Side-chain chemistry at a minibinder interface with a MarR family regulator

A protein surface rich in lysine and arginine poses a mixed chemical problem: these side chains end in positive charges that are costly to bury, yet their stems offer nonpolar surface for packing. The site considered here, on a MarR family transcriptional regulator from Alphaproteobacteria, intersperses such residues with small aliphatic ones. All structures and binding outcomes below come from computational prediction rather than measurement.

The target sequence is: MLLRDEDDEGQRDLILDQYLPYRMAVIAHLMSQGFAKRYSKEYDMTIGEWRVMANLGHIEPQSGHEIGAHSHLDKVQVSRAVARLEKKGWIQREGDTVDRRRNLLKLTAEGRIVFERLGKLALDFEDDVSGALNTEEYAALDRILIKLSKRAESLA

The starting minibinder, of 66 residues, is: MLTPEQIKEIAKRMGKEFRELYESGASKEELQALANRFYDEAFDNEFYGAPDYVDVFDEMEKVLNQ

In silico complex, binder last:
Amino acid sequence: MLLRDEDDEGQRDLILDQYLPYRMAVIAHLMSQGFAKRYSKEYDMTIGEWRVMANLGHIEPQSGHEIGAHSHLDKVQVSRAVARLEKKGWIQREGDTVDRRRNLLKLTAEGRIVFERLGKLALDFEDDVSGALNTEEYAALDRILIKLSKRAESLA
Amino acid sequence: MLTPEQIKEIAKRMGKEFRELYESGASKEELQALANRFYDEAFDNEFYGAPDYVDVFDEMEKVLNQ
């Protein structure tokens, strides 16, 4: 729903379906679930595995601790996701170009191919989502998201 | 940092402990709790992708996802 009625400015009740932070959380959840349906049918992959793959595709090599921090996954989630991806042959330990005492992870050649396919699925999903918007609405949304992100950071 | 030989022995222990708990008739909740301790141990010692551990991990996941 939209902004509160101007006639209501002197009397304000919390209506959850009109409360902006809740509305944004619901939309984010629905989008996350919608995208997961696209890849889980093709790859038999969990959300945790997707987050690990996406992070390594952006920055590699990484330790399990770095992956957890960047992906917002706890120790158990990282451990399970990495084990599953290693079994699939999509990630591997880093070669010895650096300190061999570190257990760093990277995408394999096969994992890189999978990551690239997932990226295309993600962009296709984004196009489907944004298809509800015309060009001007999309541009306005981008500006609105920037303003809200800055305001939320200042209020933290 | 653990050596490959140390990781192999830890994974062997984990597999033995999990199988023994399973054969004792433990509940799914008890088995999940043990597995979670092993997942955490693998994380803390950075052997989560090691081949010897991955085999044990796979065995535990098959049981837990029945």
């Amino acid at each position: 729903m939209l902004l509160r009625d101007e006639d209501d400015e002197g009397q304000r009740d919390l209506i959850l379906d009109q409360y902006l932070p809740y509305r944004m959380a619901v939309i984010a959840h629905l989008m996350s679930q919608g995208f997961a349906k696209r890849y889980s049918k093709e790859y038999d992959m969990t959300i945790g595995e997707w987050r690990v793959m996406a992070n390594l595709g952006h920055i590699e090599p990484q330790s399990g601790h770095e992956i957890g921090a960047h992906s917002h996954l706890d120790k158990v989630q990282v451990s399970r996701a990495v084990a599953r991806l290693e079994k699939k042959g999509w990630i591997q330990r880093e070669g010895d170009t650096v300190d061999r005492r570190r257990n760093l992870l990277k995408l394999t050649a096969e994992g890189r191919i999978v990551f690239e396919r997932l990226g295309k699925l993600a962009l296709d999903f984004e196009d489907d989502v944004s298809g509800a918007l015309n060009t001007e609405e999309y541009a306005a949304l981008d500006r609105i998201l920037i303003k809200l992100s800055k305001r939320a950071e200042s209020l933290a | 940092m653990l050596t490959p030989e140390q990781i192999k022995e830890i994974a062997k222990r984990m597999g033995k402990e999990f199988r023994e708990l399973y054969e004792s008739g433990a509940s799914k909740e008890e088995l999940q709790a043990l597995a979670n301790r092993f997942y955490d141990e693998a994380f803390d010692n950075e052997f989560y992708g090691a081949p010897d551990y991955v085999d044990v991990f796979d065995e535990m996941e098959k049981v837990l996802n029945q």

The binder meets the target through its second helix, its third helix and the loop between them. Each mutant is made from, and compared with, the current lead, which is initially this starting design.

For the Y39L mutant, predicted affinity falls relative to the starting design. In the binder's second helix, Y39 rests against target V76 and R80 and makes a backbone hydrogen bond to S79. With leucine, no reliable binding arrangement emerges, suggesting that the shorter, branched side chain cannot replace the broad aromatic surface.

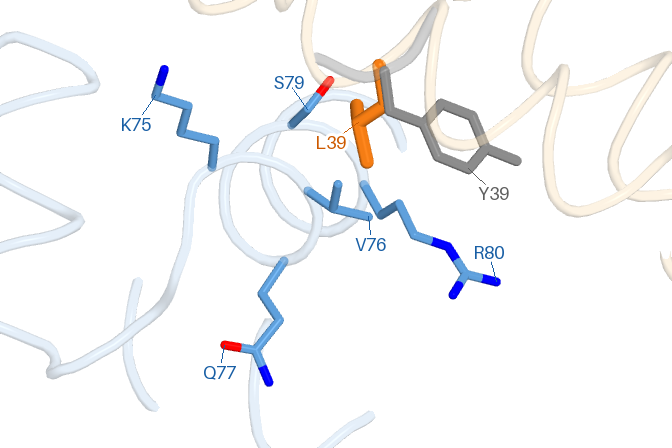
Y39L is overlaid on the earlier pose near target V76, S79 and R80, with the old side chain gray, the new one orange and target residues blue. The close-ups each come from a single predicted structure, whose polar contacts are dashed; the text follows the consensus of the predictions, so the two can differ.

Adding V54D to the binder should weaken binding, according to the prediction. V54, in the third helix, lies against target K87, and the aspartate mutant cannot be placed with confidence. Although a carboxylate could in principle pair with lysine, nonpolar contact appears to be more useful here.

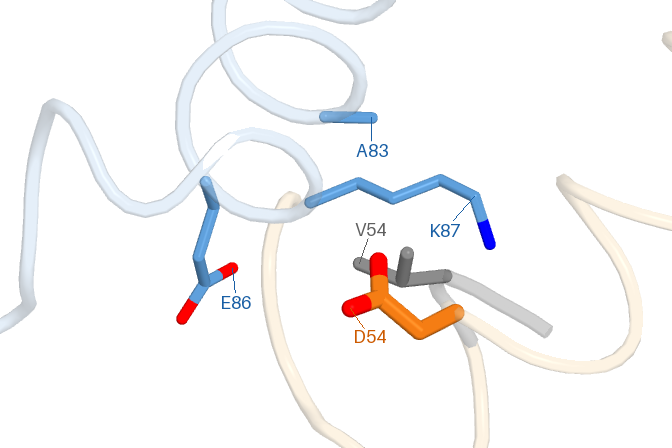
V54D is shown beside target A83, E86 and K87.

The G49A mutant shows a predicted gain in affinity. The loop glycine only grazes target E86, whereas alanine sits against E86 and R93; binder D55 also gains a salt bridge to target K87. The added methyl group probably fills a small gap and may steady the loop. This mutant becomes the current lead.

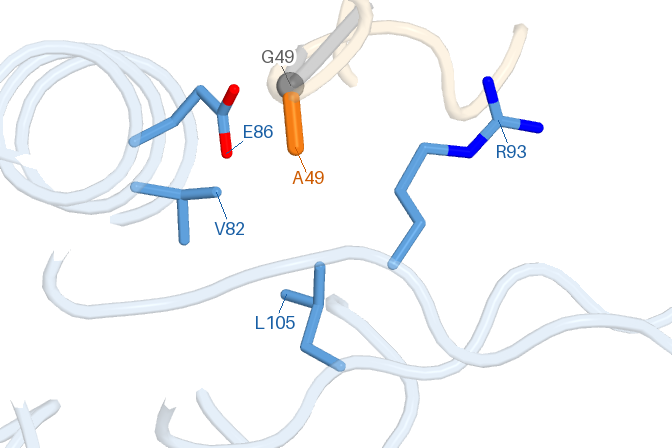
G49A is shown among target V82, E86, R93 and L105.

With E61R, computed affinity falls sharply relative to the current lead. E61, in the third helix, forms salt bridges with target R80 and R84. Arginine leaves no dependable model of the complex, plausibly because it removes that pairing and brings like charges together.

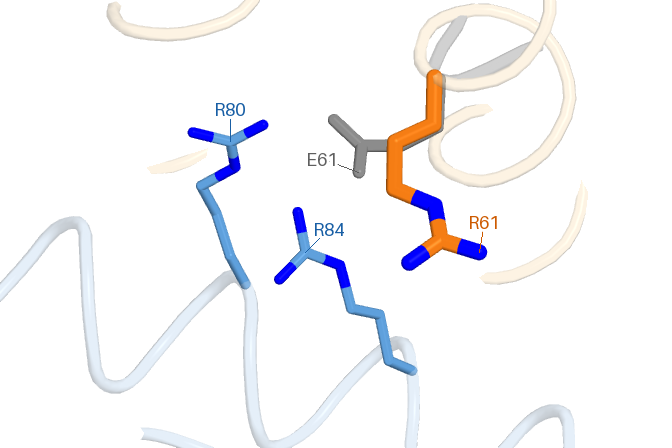
E61R is overlaid on the earlier pose beside target R80 and R84.

Introducing A49E is expected to make binding much weaker. Alanine fits against target E86 and R93, but with glutamate the binder's placement becomes uncertain. Crowding or repulsion from E86 may outweigh any attraction to R93.

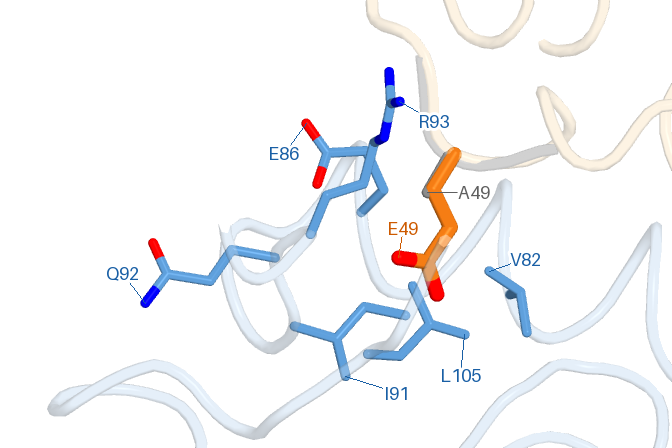
A49E is superimposed on the earlier pose near target V82, E86, R93 and L105.

The Y48T mutant shows essentially no change in predicted affinity. The loop tyrosine hydrogen-bonds to the backbone of target G64 and contacts G64, V82 and L105; threonine instead meets S79 and V82. Elsewhere, binder L2 gains a backbone hydrogen bond to target R102, while binder E46 gains one to target R93 and touches H65. These additions may offset the loss of the ring, and the current lead stands.

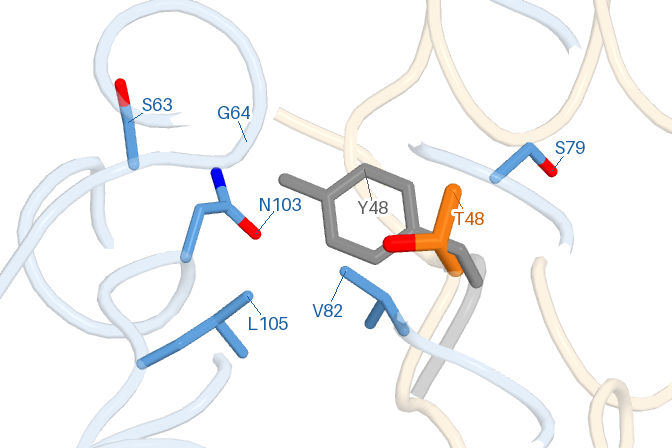
Y48T is shown with target G64, S79, V82 and L105.

For E46T, modelled affinity drops steeply. E46, in the loop, lies against target N103, and the threonine mutant has no well-defined position on the target. That modest contact hardly explains so large a loss; a beta-branched residue may disturb the loop's conformation.

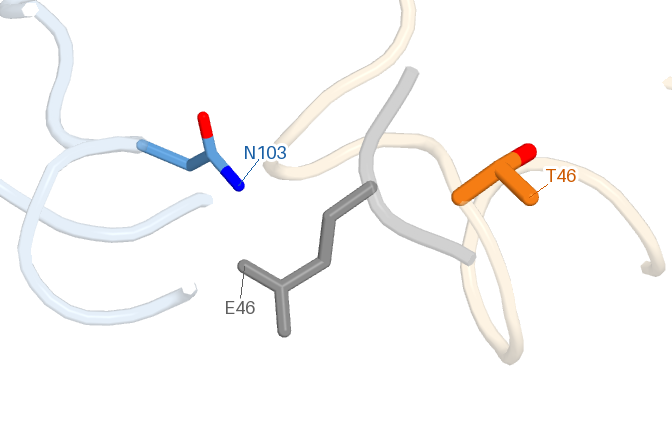
E46T is shown next to target N103.

The change E61M is predicted to weaken binding greatly. The glutamate's salt bridges to target R80 and R84 are impossible for methionine, and no trustworthy complex results. Since a neutral residue fares badly as well as a positive one, the negative charge itself appears important.

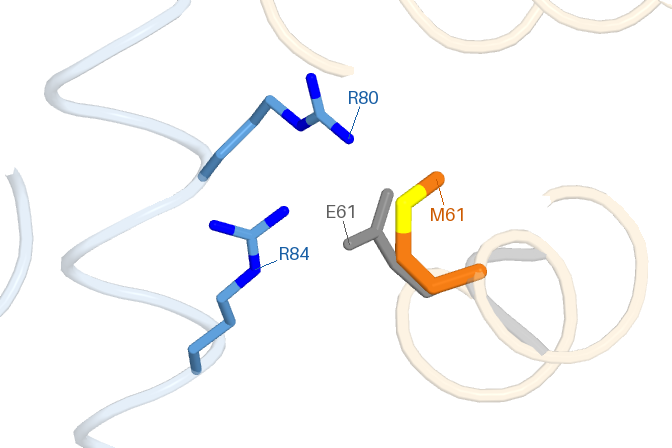
E61M is laid onto the earlier pose near target R80 and R84.

F57D brings a large loss in computed affinity. F57, in the third helix, lies across target R80, A83 and R84, whereas the aspartate mutant cannot be positioned reliably. Despite the nearby positive charges, this position probably needs to cover the alanine and the arginine stems, a task unsuited to a small carboxylate.

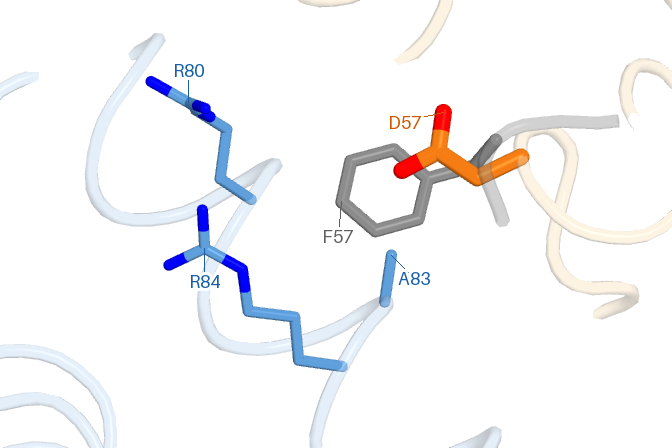
F57D is overlaid on the earlier pose with target R80, A83 and R84.

For the F57H mutant, predicted affinity stays about level. Histidine keeps the contact with target A83 but gives up those that phenylalanine makes with R80 and R84. A flat aromatic ring over A83 may therefore be sufficient, even when smaller and more polar. The current lead retains phenylalanine.

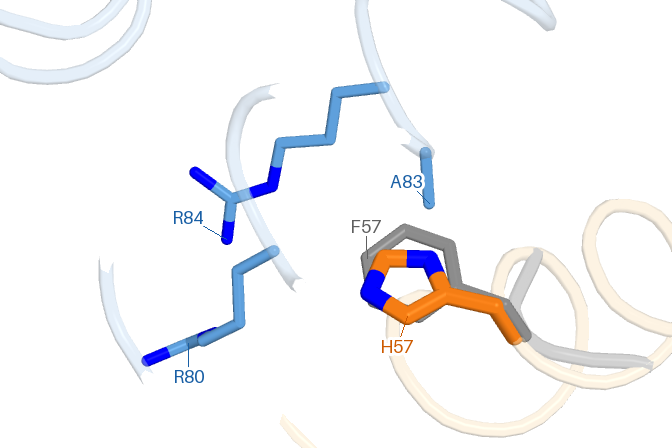
F57H is shown against target R80, A83 and R84.

Putting Y48A into the binder is expected to make binding far weaker. Alanine lacks the hydroxyl and ring with which tyrosine can engage target G64, V82 and L105, and the binding mode becomes unclear. Given that threonine is tolerated, a methyl group seems too small to support either set of contacts.

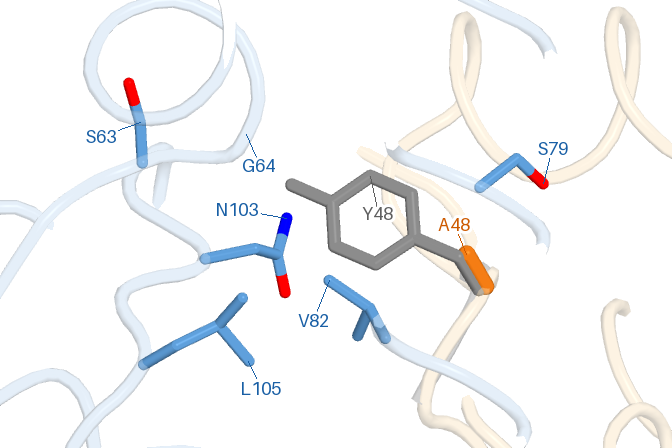
Y48A is superimposed on the earlier pose near target G64, V82 and L105.

The E46L mutant registers a loss in predicted affinity. Leucine contacts target S79 in place of N103, and the binder shifts. Binder N36, Y39 and F47 gain packing against target V76, S79 and N103, respectively. However, binder Y48 loses its hydrogen bond to target G64 and its contact with L105, and binder F57 leaves target R80. The new packing apparently fails to repay these losses.

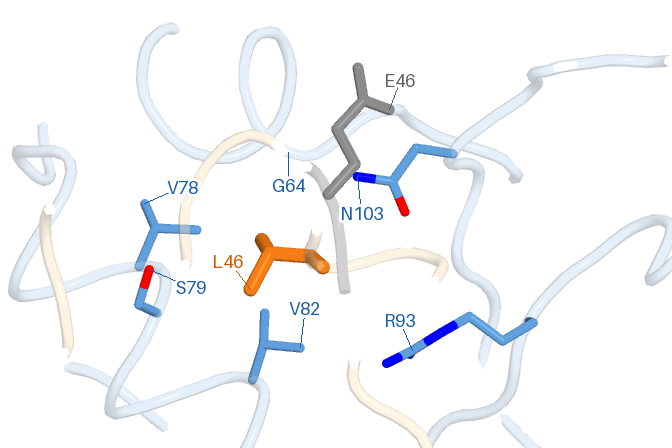
E46L is shown among target G64, S79, V82 and N103.

With F57Q, modelled affinity falls far below that of the current lead. Phenylalanine's packing across target R80, A83 and R84 gives way to an uncertain arrangement. Glutamine and histidine are both polar, so their different outcomes point to ring shape as the useful property.

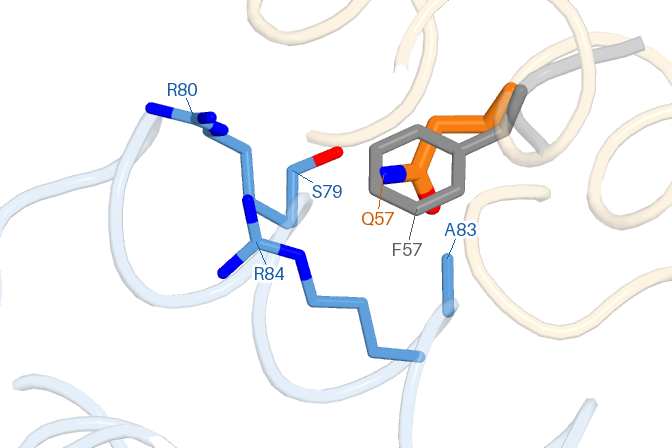
F57Q is shown with target S79, R80, A83 and R84.

Adding D40E is predicted to tighten binding. Although D40, in the second helix, forms a salt bridge with target K75 in the starting design, it only brushes K75 and V76 in the current lead. Glutamate settles against V76, so the benefit probably comes from the reach of its extra methylene group. The change joins G49A in the current lead.

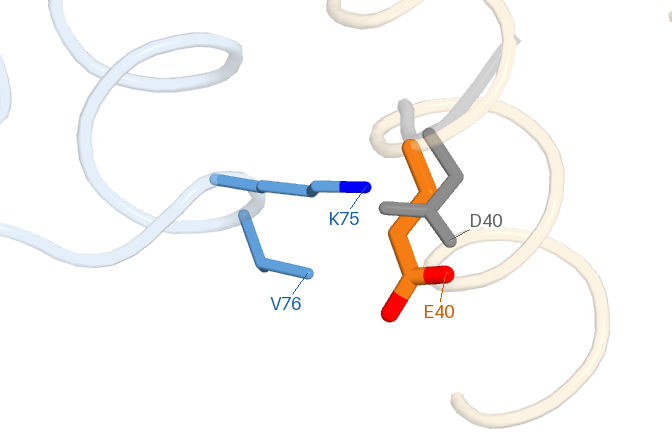
D40E is shown beside target K75 and V76.

The P4E mutant yields a gain in computed affinity. P4, in the first helix, has no persistent contact with the target, whereas glutamate forms a salt bridge with target R93; binder M1 also comes to rest on target R102. The charge pair plausibly draws the binder's amino terminus into the interface. This change is carried forward as well.

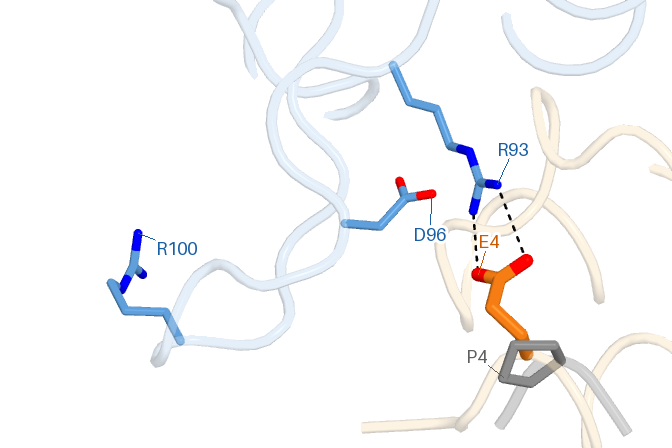
P4E is shown near target R93, D96 and R100.

For F43P, predicted affinity declines severely. F43, in the second helix, nestles among target G64, H65, K75 and V78, and the proline mutant gives no credible placement. Proline both removes the aromatic ring and tends to disrupt helices, and this mutant cannot separate those effects.

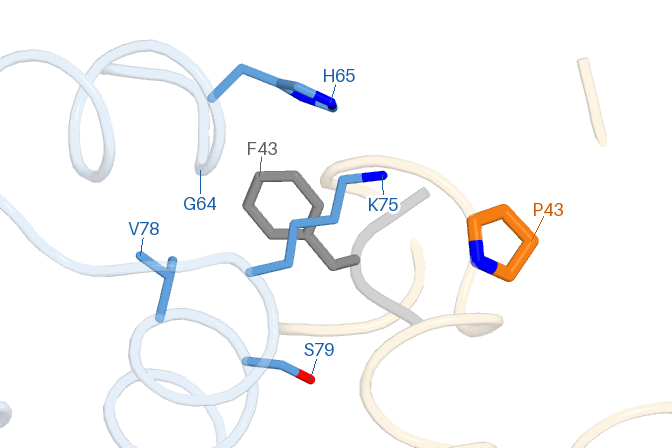
F43P is laid onto the earlier pose among target G64, H65, K75 and V78.

Introducing A49Y is expected to weaken binding. Tyrosine keeps alanine's contact with target R93 and trades E86 for N103 and L105, but the salt bridge from binder E4 to R93 disappears, as does the contact of binder M1 with target R102. The bulky ring seems to gain its own contacts at the expense of the amino terminus.

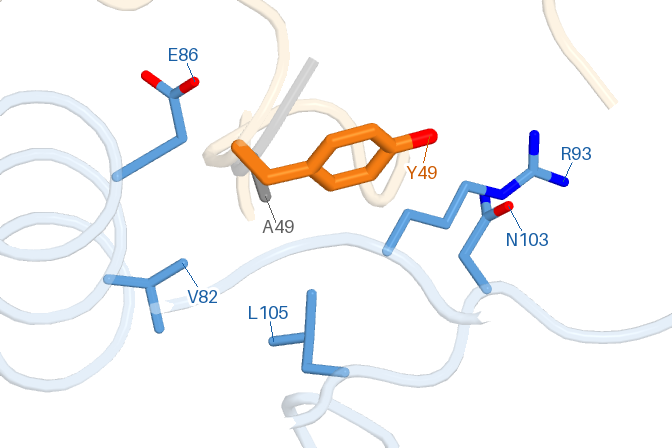
A49Y is shown with target E86, R93, N103 and L105.

The Y53F mutant leaves predicted affinity about the same. Y53, in the third helix, only skims target S79 and A83, and phenylalanine only skims A83. Binder N36 and Y48 gain contacts with target V76 and S79, respectively, and binder F43 gains a backbone hydrogen bond to S79. Meanwhile, binder A49 parts from target E86 and binder D55 loses its salt bridge to target K87. The hydroxyl appears dispensable, but the change is not kept.

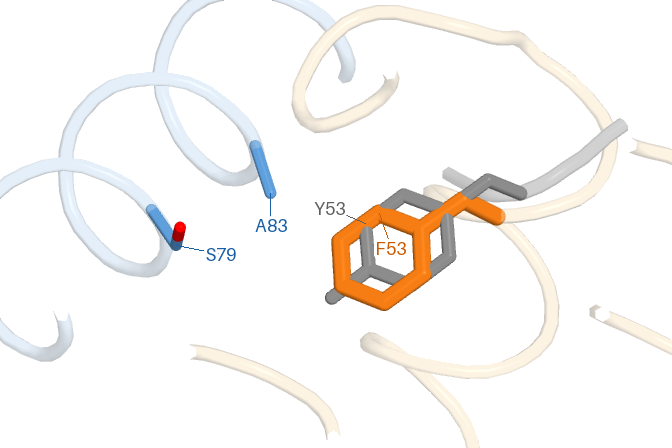
Y53F is shown next to target S79 and A83.

The best design overall is P4E+D40E+G49A, which is predicted to bind far better than the starting design and has a confidently modelled interface. Its sequence is: MLTEEQIKEIAKRMGKEFRELYESGASKEELQALANRFYEEAFDNEFYAAPDYVDVFDEMEKVLNQ

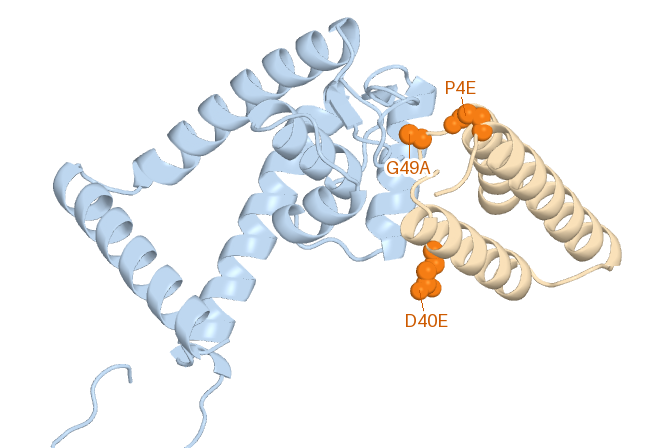
The final complex is shown with the target pale blue, the binder pale orange and the side chains that differ from the start as orange spheres.

Against this target, the predictions favor a binder with an aromatic center and an acidic rim. Binder Y39 covers target V76 and R80, F43 occupies the patch around target H65 and V78, and F57 lies over target A83, where histidine also serves. In the loop, Y48 reaches the backbone of target G64, though threonine is tolerated with different contacts. Position 49 does best with alanine, which adds packing without bulk or charge, and position 46 prefers glutamate to threonine or leucine, although E46 makes no notable contact in the final model.

Around this center, binder E4 pairs with target R93, D44 with K75, D55 and D58 with K87, and E61 with R80 and R84, while E40 contributes packing against target K75 and V76. A nearby positive charge is not sufficient reason to add an acid, however: position 54 favors valine over aspartate, and acids are strongly disfavored at 49 and 57. The predictions also argue against removing the carboxylate at 61, trimming 48 to alanine, and replacing the rings at 39, 43 and 57 with leucine, proline and glutamine, respectively.